An arginine at the end of a helix marks one edge of this site on a PilT protein domain protein from Cytophagales. Beside it lie nonpolar side chains and exposed backbone groups, which an 86-residue minibinder meets mainly with its first and fourth helices.

Target: MRLLIDTHILLWVLEADPQLSARAAELIRSTSNEVFVSAASLLEISIRKKIGKLDTTRTATEILQEMTHVLAIQLLPILPHHLDAYQLIPLHEDHRDPFDRLLIATAFADNLVLISDDGKFDRYTPFVTLVR

Starting binder: QKEPFFILFRKFIELLFKKGGYKKRFKKFLKALAEGKEEFDDDDDDDDSELISKYYKELRDNFSPEFFKKRGEKAKKWGILFFPDQ

This is the structural model for those sequences.
Amino acid sequence: MRLLIDTHILLWVLEADPQLSARAAELIRSTSNEVFVSAASLLEISIRKKIGKLDTTRTATEILQEMTHVLAIQLLPILPHHLDAYQLIPLHEDHRDPFDRLLIATAFADNLVLISDDGKFDRYTPFVTLVR
Amino acid sequence: QKEPFFILFRKFIELLFKKGGYKKRFKKFLKALAEGKEEFDDDDDDDDSELISKYYKELRDNFSPEFFKKRGEKAKKWGILFFPDQ
């Protein structure tokens, strides 16, 4: 399977955080699966760090090095067809996060299985396969 | 060319997961890597000893002892998180 993990899942994997579900851990550890993180998630981390909502000393460069060289998590760039797919994602009044919407669009466009613990993604299940 | 740590780590843990007592062997394995030992001397005499030795050498050759000293605690947490007992 080709898996797309959200920002929370990436941070939990990087810190070996036990909040990561057993199902997510099983999928991420499997040698038959490829694990991706969007460049949008790295941008989100950088923004949260800058505004004081994420307390870490790691740079984006250090995060990328650990995720790719230590954890076998591949960086997925933001490509035009992801942005085109963004226009197809339904608007919902209670889900306006542009990072989350871009992840949904990316998973839809590239046929990726999305791993996230966020219940707000459940509404997109006809368009995107979601695993918690 | 070089495989990421987690790919090599996963192959080793999956091998040991089929047998009981993997936490003891895993701790010895990480300790040997952090100490820079040339070979992994595991007191268990089983059919997988050659493959375990192969994975030890691959990790030794791709990562320094300092890598394992700095990440020894996190590597243990990754083992528990991704490969819990039972």

All structures and binding effects here come from computation, with no measurement behind them. Each round makes replacements in the parent, the best binder so far, and is judged against it.

## Round 1

What does Lys77Tyr do in the binder's fourth helix?

Prediction: The variant binds worse. Lys77 only grazes target Ala16, and the tyrosine variant has no reliable pose. A rigid ring may fit this edge less easily than a flexible lysine.

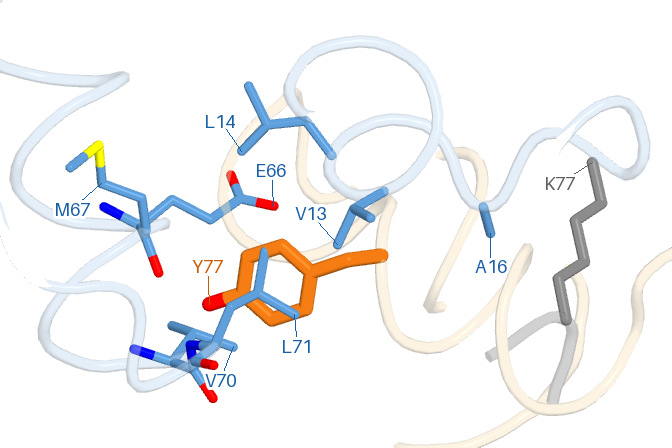
Lys77Tyr overlaid on the parent's pose near target Ala16, with the old side chain gray, the new one orange and target residues blue. Here and below, any dashes link polar atoms that lie close in one sampled model; a bond that most other predictions lack is treated as absent in the text.

## Round 2

How does Ile7Val/Arg10Tyr change the first helix's hold?

Prediction: Affinity is expected to fall, and the pose becomes uncertain. Ile7 rests on target Ala72, while Arg10 hydrogen-bonds to the backbone of target Arg29 and Ser30. Valine is shorter and tyrosine lacks arginine's multiple donors, so either could be responsible.

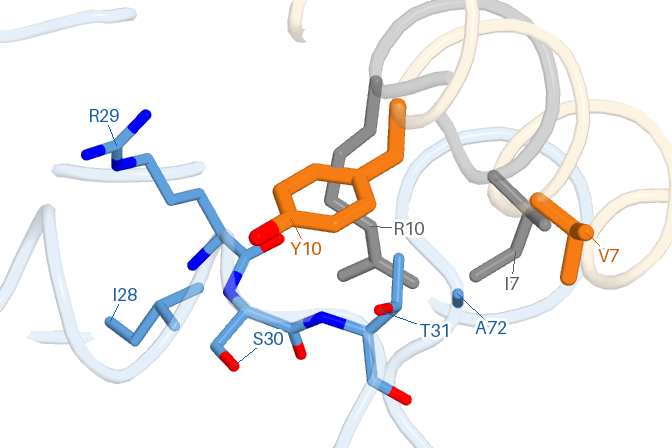
Ile7Val/Arg10Tyr overlaid on the parent's pose, with target Arg29, Ser30, Thr31 and Ala72.

## Round 3

What follows from Phe82Leu, near the end of the fourth helix?

Prediction: Binding is modelled as worse, with no dependable placement. Phe82 nestles among target Val13, Leu20, Ala25, Ile28 and Arg29, also making a backbone hydrogen bond to Arg29. The smaller leucine probably underfills this pocket.

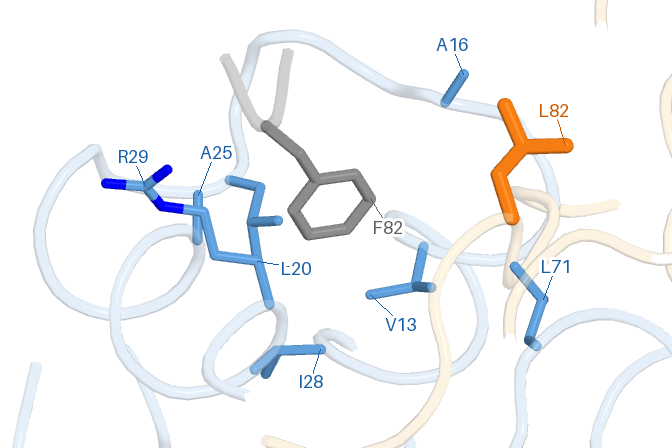
Phe82Leu overlaid on the parent's pose, among target Val13, Leu20, Ala25, Ile28 and Arg29.

## Round 4

One position earlier, what is the effect of Leu81Tyr?

Prediction: It is expected to reduce affinity. Leu81 lies against target Ala16 and Leu20, whereas the variant cannot be placed confidently. Tyrosine's longer, polar-tipped shape may match this nonpolar patch poorly.

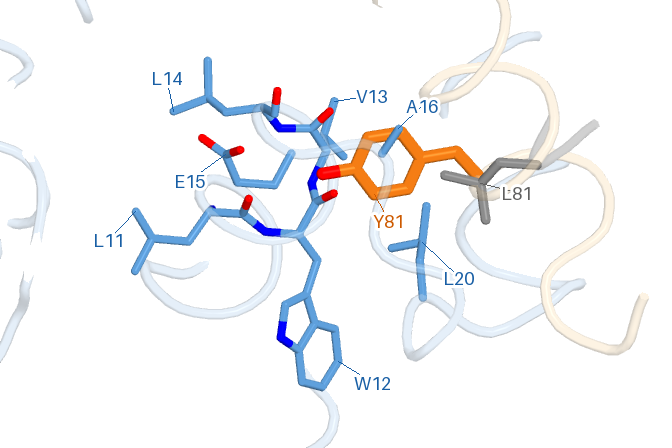
Leu81Tyr overlaid on the parent's pose, beside target Ala16 and Leu20.

## Round 5

How does Phe5Met fare at the start of the first helix?

Prediction: This design binds worse and has no settled pose. Phe5 forms a backbone-to-backbone hydrogen bond with target His69 and covers Val70. Methionine offers the same backbone, so the missing flat ring is the likelier cause.

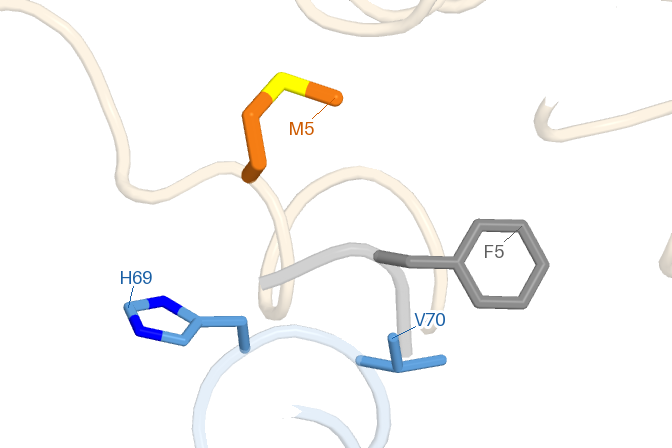
Phe5Met overlaid on the parent's pose, with target His69 and Val70.

## Round 6

What happens with Leu81Val?

Prediction: Weaker binding is expected, with an uncertain pose. Valine may fall short of target Ala16 and Leu20, and it favors helices less than leucine does. Together with round 4, this suggests that leucine's particular shape matters.

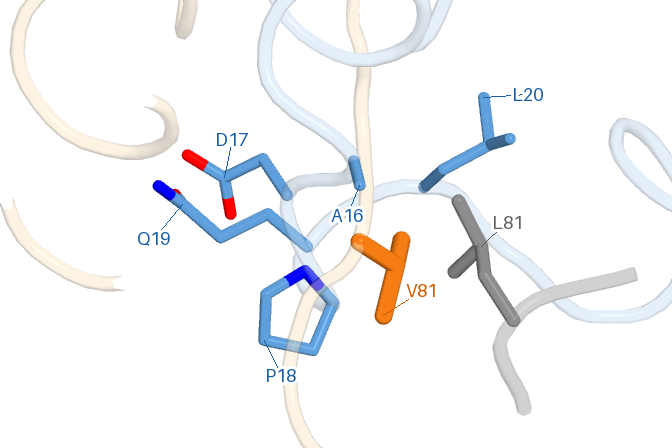
Leu81Val overlaid on the parent's pose, near target Ala16 and Leu20.

## Round 7

What does Arg71Tyr do in the fourth helix?

Prediction: The variant binds better and becomes the parent. Arg71 has no lasting contact with the target, but Tyr71 lies against target Glu66 and Val70. The ring plausibly helps by covering more surface.

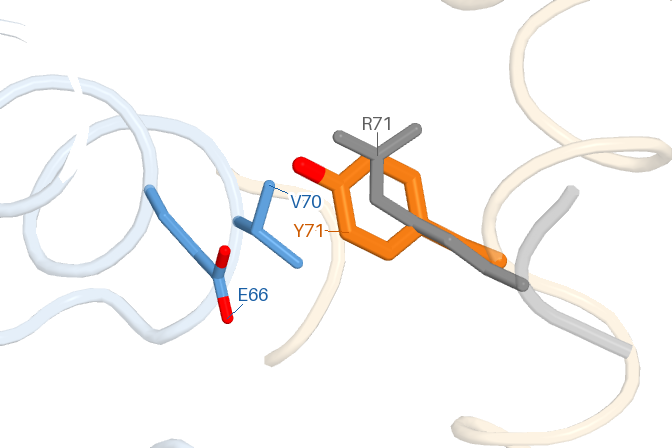
Arg71Tyr with target Glu66 and Val70.

## Round 8

How does the pair Phe63His/Trp78Lys compare?

Prediction: It binds far worse, leaving no trustworthy pose. Phe63, in a loop, merely brushes target His69. Trp78 hydrogen-bonds to the backbone of target Val13 and contacts Ala16, Val70 and Leu71. Putting a charge on that nonpolar surface is the likelier cause, though neither replacement is tested alone.

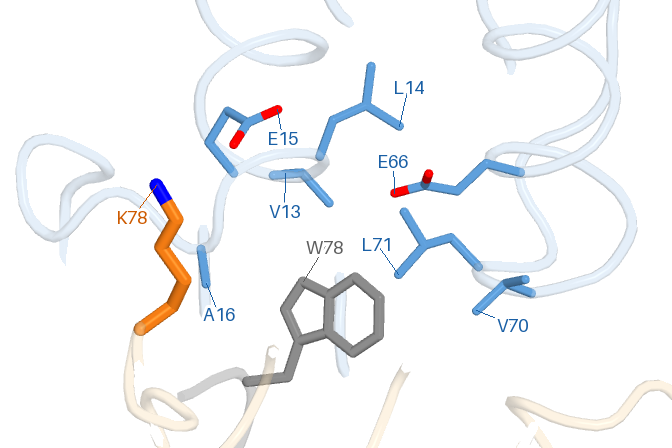
Trp78Lys overlaid on the parent's pose, with target Val13, Ala16, Val70 and Leu71.

## Round 9

What comes of Leu15Gly in the first helix?

Prediction: Affinity is expected to drop sharply, and no clear pose emerges. Leu15 has no steady target contact, so the interface does not explain this. Glycine may loosen the helix or the binder's internal packing.

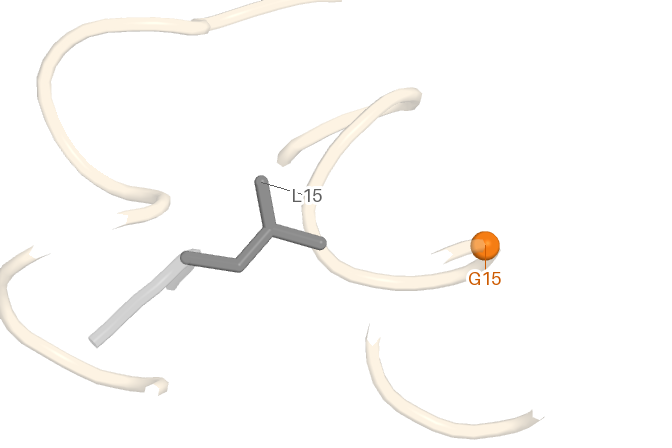
Leu15Gly overlaid on the parent's pose, with no target residue near enough to draw.

## Round 10

What is the effect of Lys74Arg in the fourth helix?

Prediction: Binding is essentially unchanged, and the parent stays. Both side chains hydrogen-bond to the backbone of target Leu14, form a salt bridge with Glu66 and sit near the like-charged Arg58. Either long, positive residue seems to serve.

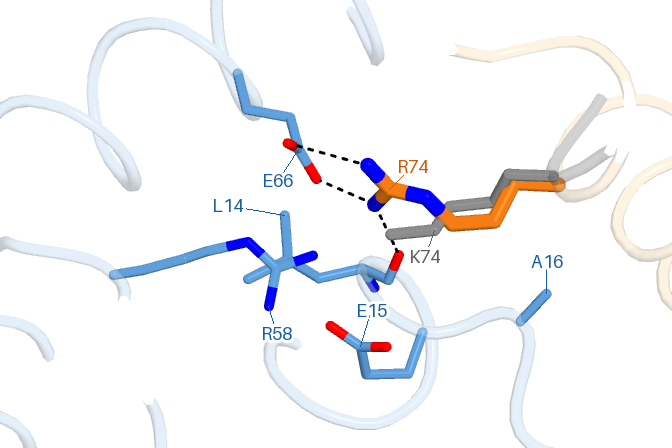
Lys74Arg with target Leu14, Arg58 and Glu66.

## Round 11

How does Phe17Lys/Phe83Tyr perform?

Prediction: The pair is expected to enhance affinity, and both replacements carry forward. Position 17, in the first helix, stays out of steady contact with the target, while either ring at loop position 83 leans on target Arg29. These unchanged contacts neither explain the gain nor show which replacement supplies it.

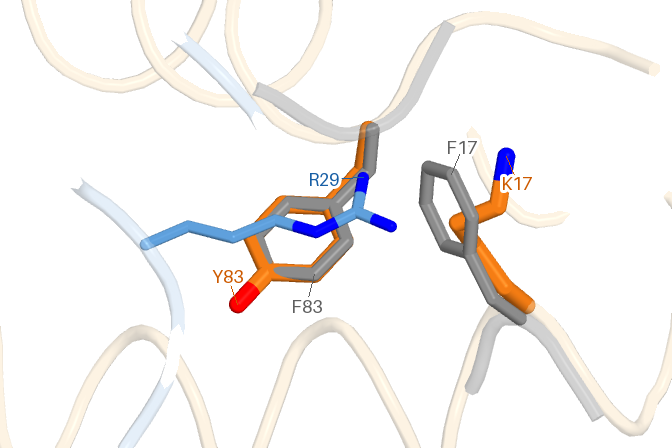
Phe17Lys/Phe83Tyr, with target Arg29.

## Round 12

What does Gly79Ala do in the fourth helix?

Prediction: This design binds better and is the new parent. Neither residue makes steady contact with the target. Alanine favors helices more than glycine does, so it may brace the segment bearing the binder's Trp78, Leu81 and Phe82.

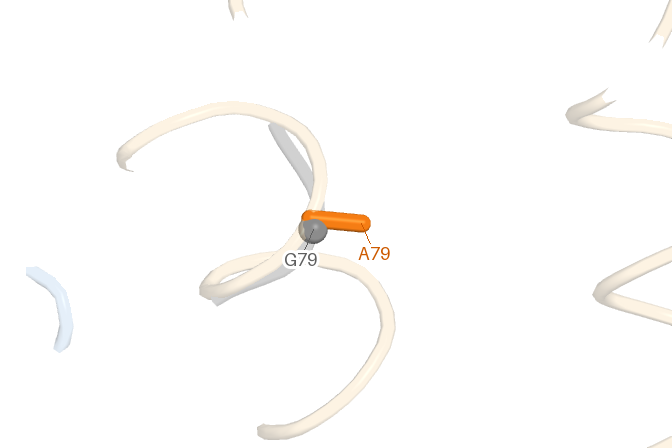
Gly79Ala, with no target residue near enough to draw.

## Round 13

What results from Phe29Ala/Lys74Arg?

Prediction: Higher affinity is expected, and both replacements are kept. The binder's position 29, in its second helix, has no steady target contact before or after. Arg74 repeats lysine's contacts with target Leu14 and Glu66. Since Lys74Arg alone was neutral in an earlier parent, Phe29Ala may be the contributor, though the contacts give no reason.

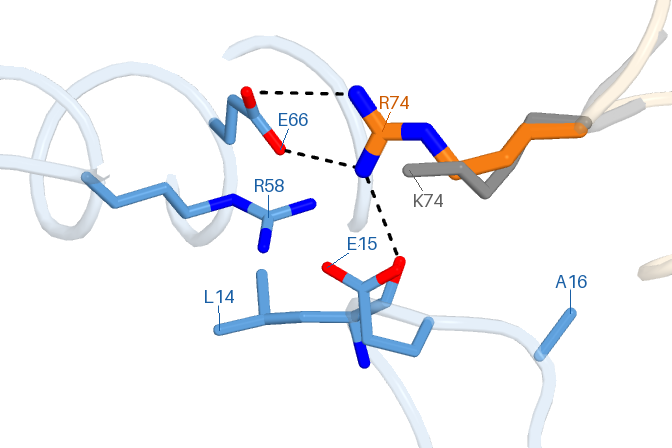
Lys74Arg with target Leu14, Arg58 and Glu66.

## Round 14

How does Arg10Lys fare in the first helix?

Prediction: It binds about as well as the parent, which is retained. Lysine still touches target Arg29 and hydrogen-bonds to its backbone, but gives up arginine's bond to Ser30 and contact with Thr31. Those two interactions appear dispensable.

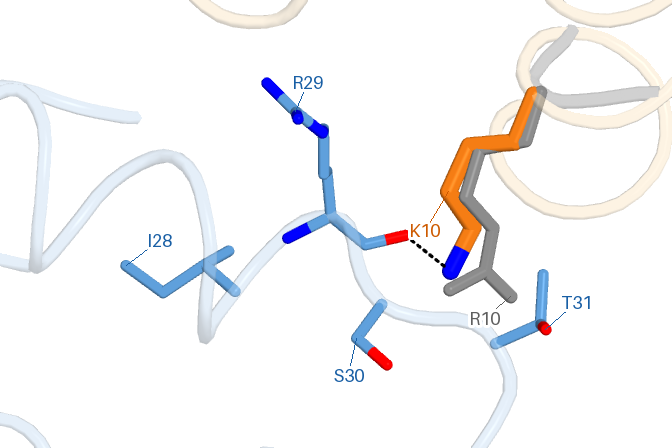
Arg10Lys with target Arg29, Ser30 and Thr31.

## Round 15

What about Arg10Lys/Glu14Asn, both in that helix?

Prediction: Affinity is expected to stay level, so the parent stands. Lys10 now touches target Arg29 with neither of arginine's hydrogen bonds, and the binder's position 14 makes no steady target contact as either residue. Even the bond to target Arg29 seems optional.

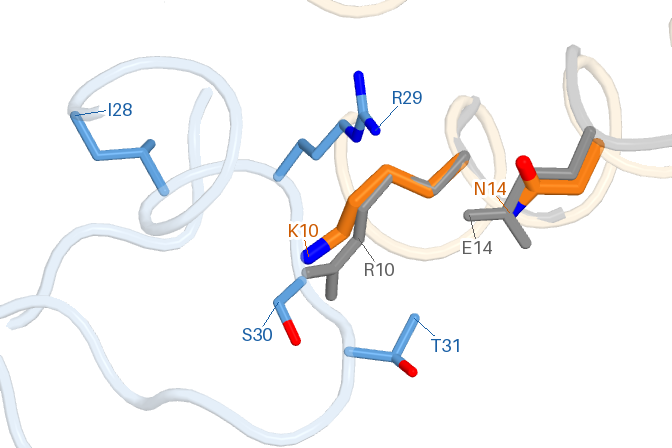
Arg10Lys/Glu14Asn with target Arg29, Ser30 and Thr31.

## Round 16

What does Arg74Lys/Trp78Arg do in the fourth helix?

Prediction: The variant binds far worse. Arg78 hydrogen-bonds to the backbone of target Val13 and Leu14, pairs with Glu66 and touches Leu71, but loses tryptophan's contacts with Ala16 and Val70. Lys74 keeps the salt bridge without the bond to target Leu14, and the binder's Tyr71 loses both its contacts. Because lysine served at position 74 earlier, removing tryptophan is the probable cause: new polar bonds apparently cannot make up for its ring.

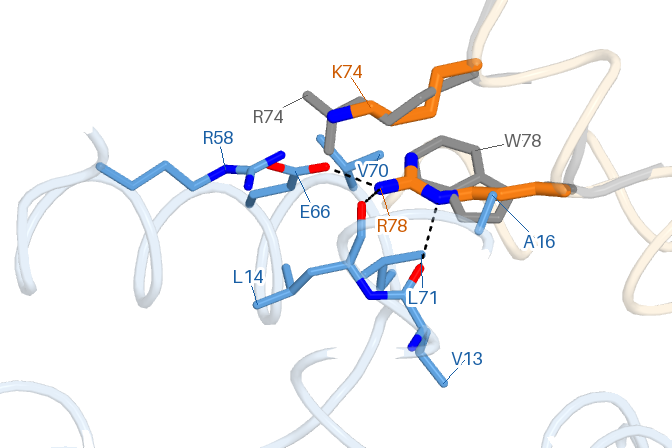
Arg74Lys/Trp78Arg with target Val13, Leu14, Ala16, Glu66, Val70 and Leu71.

## What the target wants

The best design comes from round 13 and carries Phe17Lys/Phe29Ala/Arg71Tyr/Lys74Arg/Gly79Ala/Phe83Tyr. It is predicted to bind far better than the start, with a confidently modelled interface.

Final binder: QKEPFFILFRKFIELLKKKGGYKKRFKKALKALAEGKEEFDDDDDDDDSELISKYYKELRDNFSPEFFKKYGERAKKWAILFYPDQ

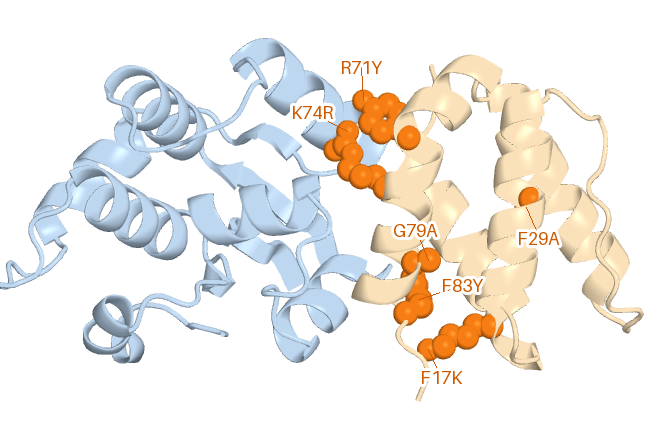
The final complex, with the target pale blue, the binder pale orange and side chains that differ from the start as orange spheres.

The predictions favor a binder with well-fitted nonpolar side chains: Trp78 across target Ala16, Val70 and Leu71, Phe82 in the pocket beside target Arg29, and Leu81 against target Ala16 and Leu20. The binder's Phe5 and Tyr71 add rings over target Val70, while the backbone at binder positions 5 and 6 bonds to target His69 and Val70. Around this core, binder positions 10 and 74 accept lysine or arginine, and position 83 holds an aromatic ring against target Arg29. Helix-friendly alanine is favored at position 79.

The predictions argue against a positive charge in place of Trp78, methionine at 5, leucine at 82, tyrosine at 77, and tyrosine or valine at 81. They also disfavor glycine at 15, a reminder that residues away from the interface can matter as much as those within it.